# Substitutions in a minibinder against an HK97 gp10 family phage protein

The target is an HK97 gp10 family phage protein from Propionibacteriaceae.

Target sequence: MTERPPSRAEAAAHRIALSDAASRHESTRAQQLVDEFVREARARGHEPQPLMAQLLSGRTVRTDKRGWYLRKNQSLAIGEDGGYYVLTVPGGMVERLRGVKLQPTPPPLQVGRGGRDGETGDLREFLAMTLERLAQR

Starting binder: SDEENARLIDEIIELLKELREKPGYEDEARATFNYLRNKAIKFIKKGDPKGLRKFLKELKRQLRARLAQ

All structures and effects on binding here are a prediction model's estimates, presumably sensible but never measured.

## D27E

Problem: Binder Asp27, in helix 2, hydrogen-bonds to the backbone of target Gly112. What does lengthening it to glutamate do?

Solution: D27E is predicted to be neutral. Glu27 bonds to target Tyr84 instead, while binder Asp2 loses a hydrogen bond to target Ser7. The new partner may roughly compensate. The starting design remains the incumbent, the best so far and the basis for the next variant.

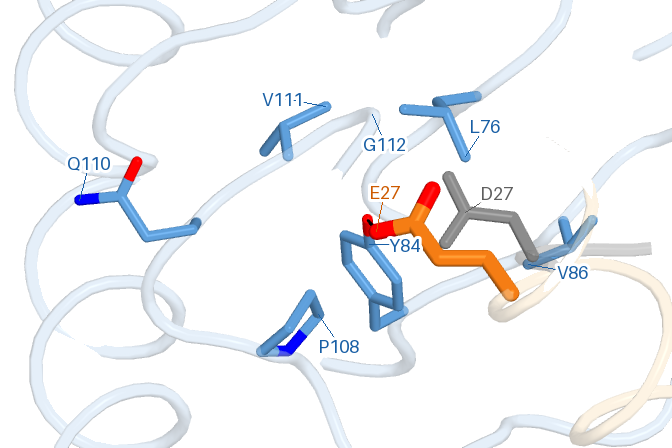
D27E near target Tyr84 and Gly112, with the old side chain gray, the new one orange and target residues blue. Dashes in these pictures mark polar contacts in a single prediction; the text follows the consensus of the predictions, so the two can differ.

## D27L

Problem: How does leucine, similar in size but nonpolar, fare in place of binder Asp27?

Solution: D27L is far less likely to bind, by the model, and is dropped. No reliable complex emerges, so its contacts cannot be read. Since glutamate is tolerated, this position probably needs a charge or a hydrogen-bond acceptor.

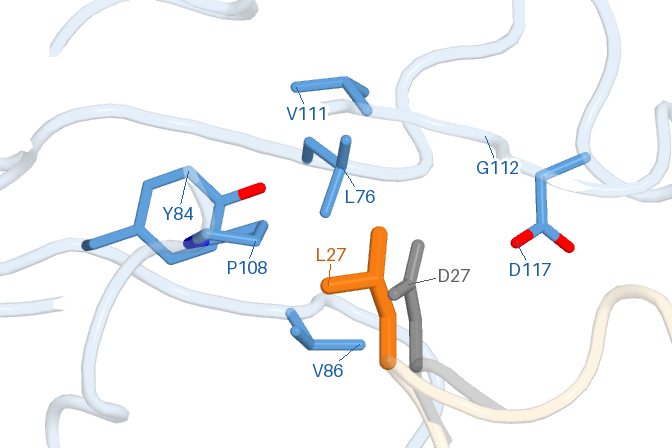
D27L among target Tyr84, Val86, Val111 and Gly112.

## E26D

Problem: In helix 2, binder Glu26 forms a salt bridge with target Arg113. What if the acid is shortened?

Solution: Predicted affinity is about the same with E26D, and the incumbent stays. Asp26 still touches Arg113 but loses the salt bridge. Another appears between binder Arg20 and target Asp20, possibly offsetting the loss.

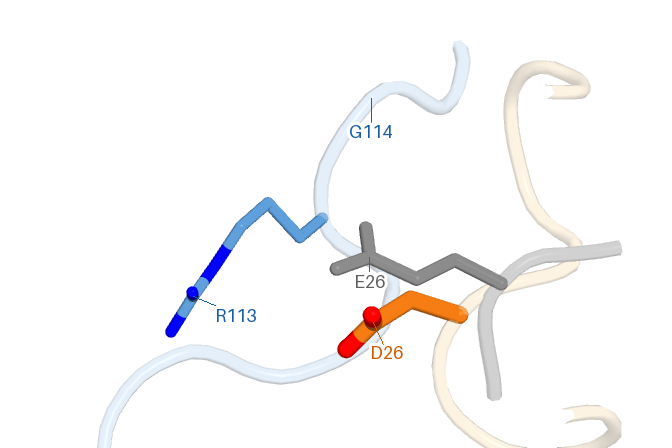
E26D beside target Arg113 and Gly114.

## A6T

Problem: Binder Ala6, in helix 1, rests against target Arg8. What happens with the larger threonine?

Solution: The A6T variant is predicted to bind more weakly and is set aside. Thr6 still meets Arg8, but binder Ile13 leaves target Arg15, and binder Asp2 and Arg20 lose their hydrogen bonds to the target backbone at Ala9 and Ser19, respectively. The branched side chain may nudge the whole helix.

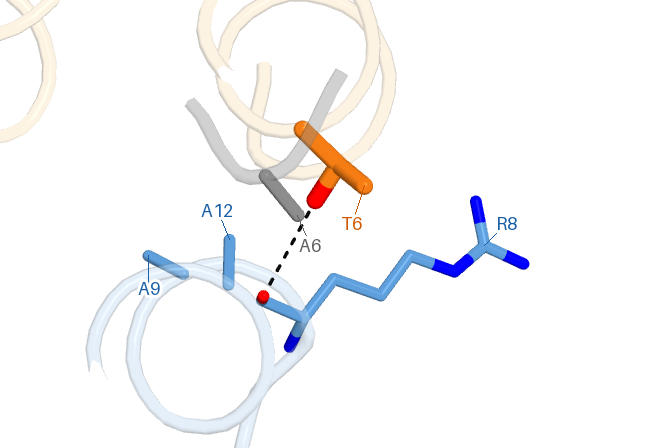
A6T with target Arg8, Ala9 and Ala12.

## R37K

Problem: Binder Arg37, in helix 2, lies across target Ile16 and Ala17. Does lysine, also positive, behave differently?

Solution: R37K makes little predicted difference and is not kept. Lys37 holds on to Ile16 but not Ala17, suggesting that the latter contact is dispensable.

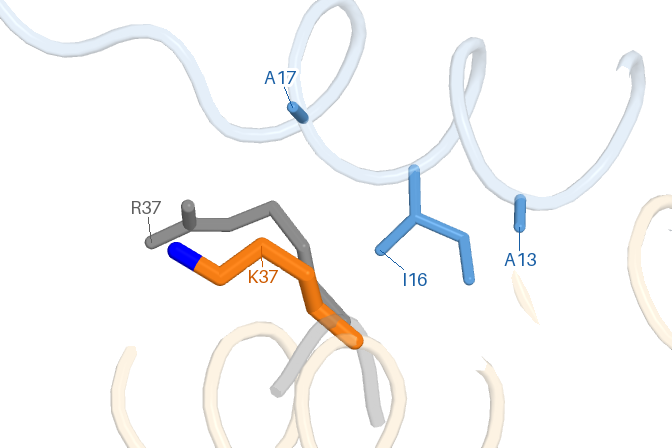
R37K next to target Ala13, Ile16 and Ala17.

## E28L

Problem: Binder Glu28, in helix 2, leans on target Thr88. What comes of a hydrophobic replacement?

Solution: E28L is predicted to be neutral, so Glu28 stays. Leu28 retains Thr88 and adds target Leu56, while binder Arg30 and Gln62 pick up target Ala22 and Leu56, respectively. The charge appears unnecessary, yet the extra contacts bring no clear gain.

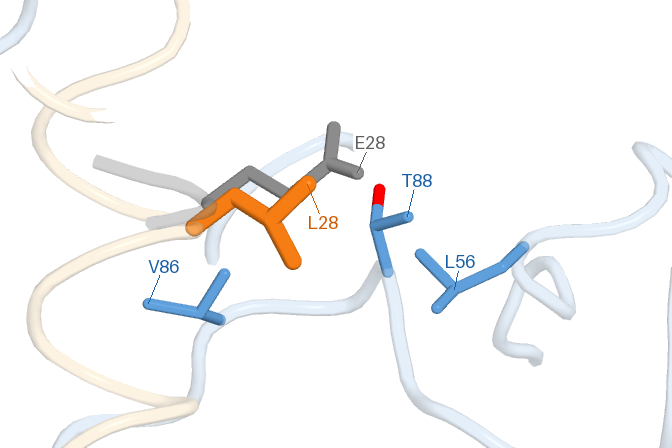
E28L facing target Leu56, Val86 and Thr88.

## L59R

Problem: In helix 3, binder Leu59 sits against target Pro90. How does arginine do here?

Solution: By the model, L59R is less likely to bind, and it is discarded. The binder cannot be placed with confidence. A plausible reason is that proline's nonpolar ring suits leucine and offers nothing to balance a charge.

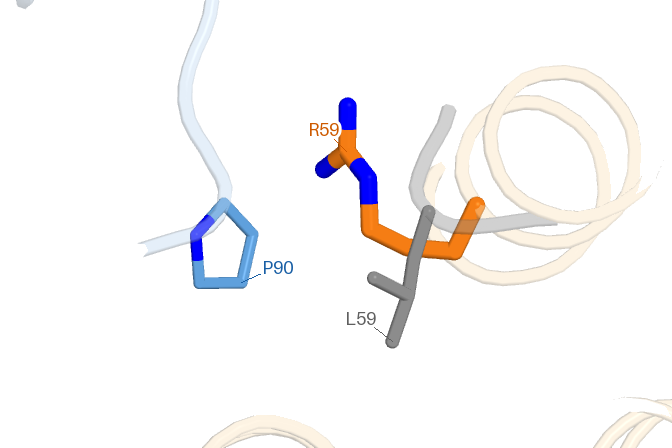
L59R alongside target Pro90.

## N34I

Problem: Binder Asn34, in helix 2, touches target Thr105 and hydrogen-bonds to the backbone of target Pro104. What follows from switching to isoleucine?

Solution: The N34I variant is predicted to bind more tightly and becomes the incumbent. Ile34 gives up the hydrogen bond but stays against Thr105. In the binder's nearby loop, Pro23 now meets target Gly114, and Gly24 bonds backbone to backbone with target Arg113. Isoleucine is easier to remove from water than asparagine, which may contribute along with the loop contacts.

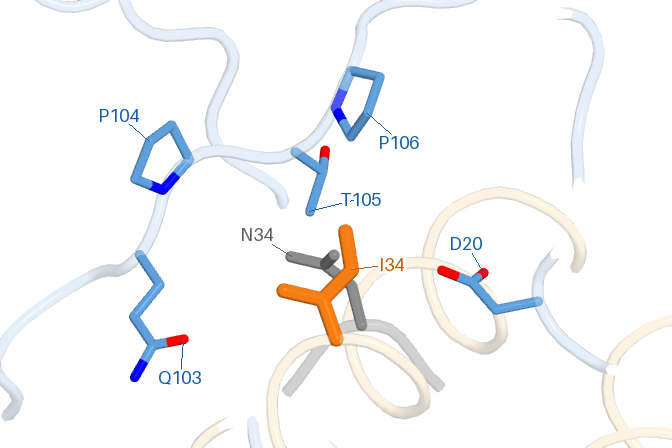
N34I near target Pro104, Thr105 and Pro106.

## I44E

Problem: Binder Ile44, late in helix 2, contacts target Ala9 and Glu10. What does glutamate do there?

Solution: Predicted affinity is lower with I44E, so isoleucine stays. Glu44 loses Ala9 and puts its negative charge close to that of Glu10. Binder Asp2 also loses its bonds to the target backbone at Arg8 and Ala9, and binder Ile9 leaves target Ile16. Repulsion probably loosens this end of the interface.

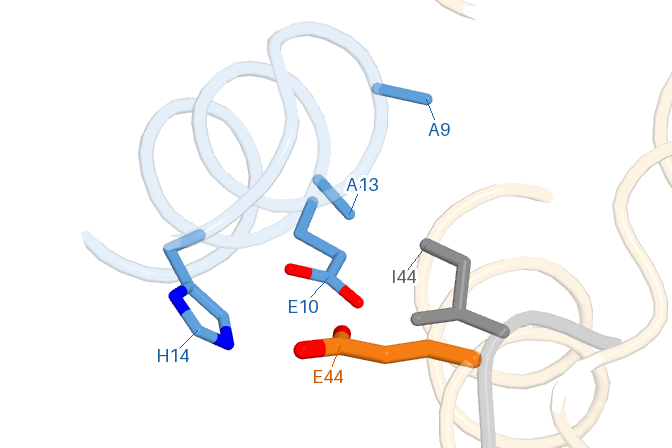
I44E with target Ala9, Glu10, Ala13 and His14.

## P23E

Problem: Binder Pro23 lies in the loop, against target Gly114. What if it becomes glutamate?

Solution: P23E is predicted to be deleterious and is rejected. Glu23 only grazes the target from Arg113 to Gly115, and binder Glu26 loses its salt bridge to Arg113. Proline's rigidity may hold the loop in a useful shape.

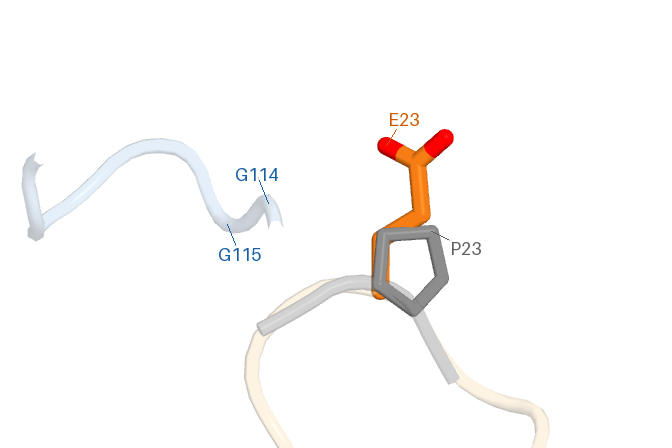
P23E beside target Gly114 and Gly115.

## E28D

Problem: What happens if binder Glu28 keeps its charge but loses a carbon?

Solution: The E28D variant is predicted to bind more weakly and is not adopted. Asp28 scarcely reaches target Val86 and Thr88, and binder Gly24 loses its backbone bond to target Arg113. New contacts from binder Glu26, Ile41 and Gln62 to target Arg113, Ala13 and Leu56, respectively, do not compensate. Given that leucine was tolerated earlier, the position seems to need enough nonpolar surface to meet Thr88.

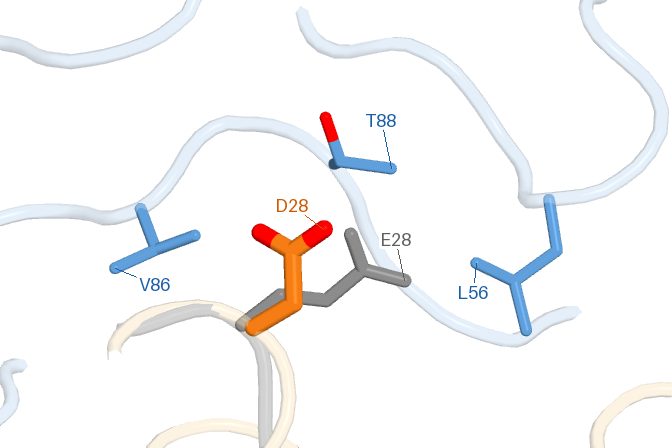
E28D opposite target Leu56, Val86 and Thr88.

## Q62S

Problem: Binder Gln62, in helix 3, touches target Gly91 and hydrogen-bonds to its backbone. How does the smaller serine compare?

Solution: Q62S lowers predicted affinity, and the incumbent stands. Ser62 contacts target Leu56 but no longer engages Gly91. Although serine can form hydrogen bonds, it is probably too short to make this one.

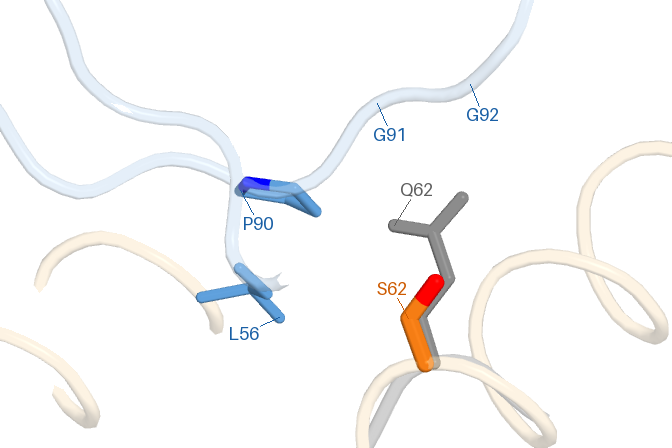
Q62S near target Leu56, Pro90 and Gly91.

## T32H

Problem: Binder Thr32, in helix 2, only brushes target Pro90. What does histidine change?

Solution: The T32H variant is predicted to bind far more tightly and becomes the incumbent, retaining N34I. His32 settles against Pro90, and binder Asp27 regains the hydrogen bond to the target's Gly112 backbone seen in the starting design. Aromatic rings often pair well with proline, and histidine may fill space that threonine leaves open.

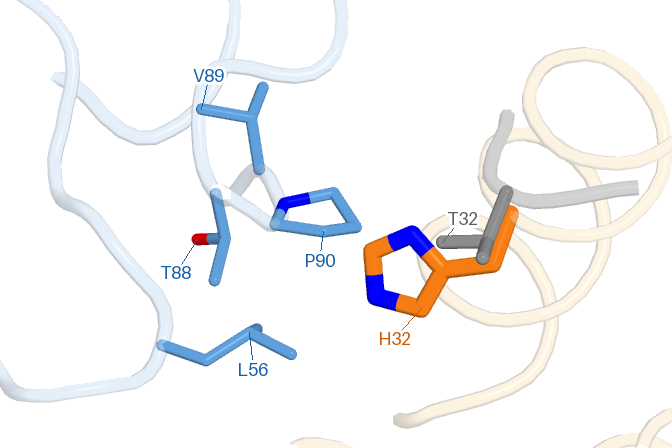
T32H with target Thr88, Val89 and Pro90.

## A65E

Problem: Binder Ala65, in helix 3, has no consistent target contact. Does a negative charge here matter?

Solution: A65E is predicted to be neutral and is not carried forward. Glu65 finds no lasting partner either, and presumably faces water. Binder Phe33 loses contact with target Ile16 at no evident cost.

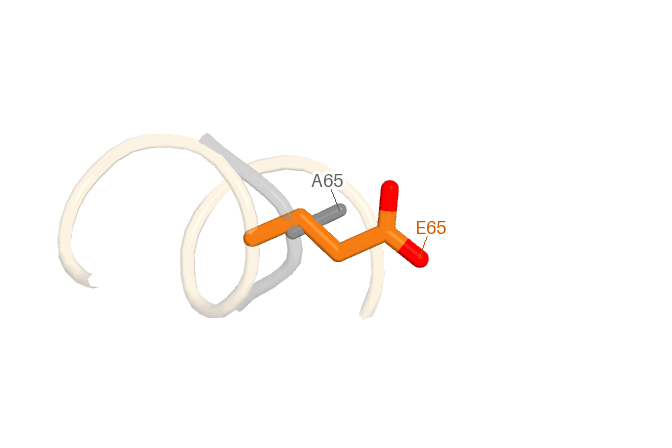
A65E, with no target residue near enough to be drawn.

## R37V

Problem: In the incumbent, binder Arg37 rests on target Ile16. What about the short, uncharged valine?

Solution: R37V leaves predicted affinity essentially unchanged, so arginine stays. Val37 still meets Ile16, although binder Ile9 and Phe33 no longer do. Together with the lysine variant, this suggests that position 37 mainly supplies hydrocarbon surface.

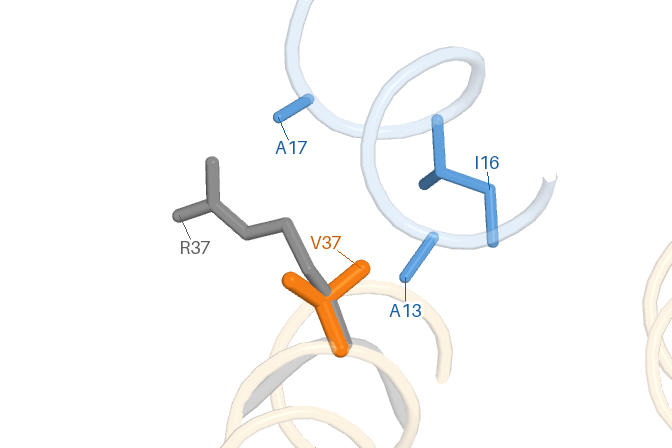
R37V alongside target Ala13, Ile16 and Ala17.

## R30F

Problem: Binder Arg30, in helix 2, sits near another positive charge, target Arg113. How does phenylalanine fare instead?

Solution: R30F is predicted to be neutral, leaving the incumbent in place. The like-charge pairing disappears, and Phe30 lies against target Asp20, Thr105 and Pro106. These contacts look favorable and do not explain the lack of gain.

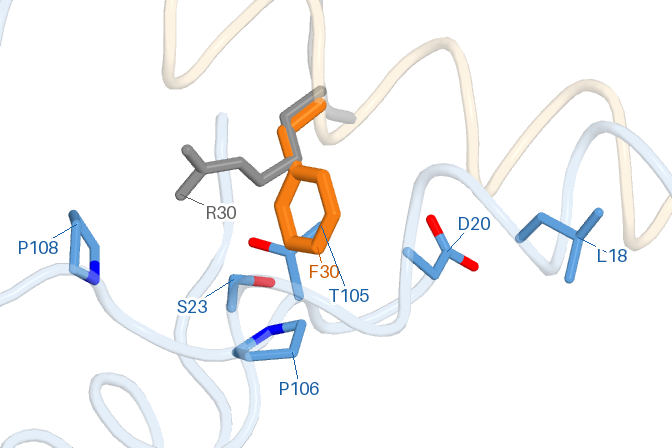
R30F among target Asp20, Thr105 and Pro106.

## The final design

The best design carries N34I and T32H. It is predicted to bind far more tightly than the start, and its interface is modelled with confidence.

Final binder: SDEENARLIDEIIELLKELREKPGYEDEARAHFIYLRNKAIKFIKKGDPKGLRKFLKELKRQLRARLAQ

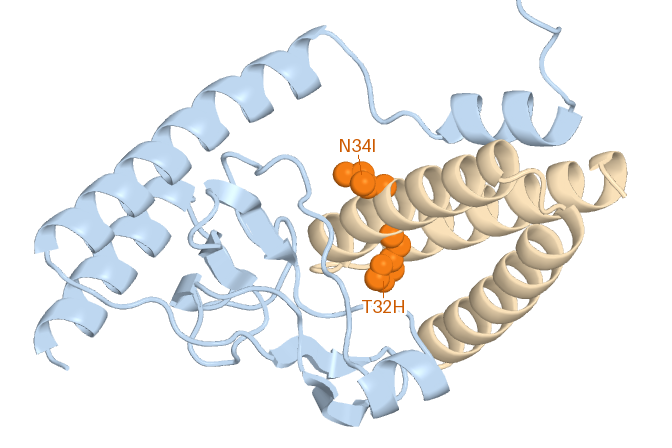
The final complex, with the target pale blue, the binder pale orange and the substituted His32 and Ile34 side chains as orange spheres.

## What this target wants from a binder

The predictions favor covering the target's loops with well-fitting side chains. Binder His32, Tyr35 and Leu59 gather around target Pro90, with the ring at position 32 giving the largest gain, while nonpolar binder Ile34 covers target Thr105 and Pro106. On the target's helix, Ile16 meets hydrocarbon from binder positions 9, 13, 33, 36 and 37, the last accepting arginine, lysine or valine.

Around these patches, the model prefers a binder with an acid at 27, glutamine at 62 to reach target Gly91, and glutamate or leucine at 28 against target Thr88. It also favors proline at 23, a small alanine at 6 and nonpolar isoleucine at 44. Binder Glu3 and Asp10 form salt bridges with target Arg8 and Arg15, though no variant tests them.

The predictions argue most strongly against leucine at binder position 27. They also disfavor arginine at 59, an acid at 44 beside target Glu10, threonine at 6, glutamate at 23, and shortening the side chains to Asp28 or Ser62. Added contacts alone do not guarantee higher predicted affinity, as E28L and R30F show.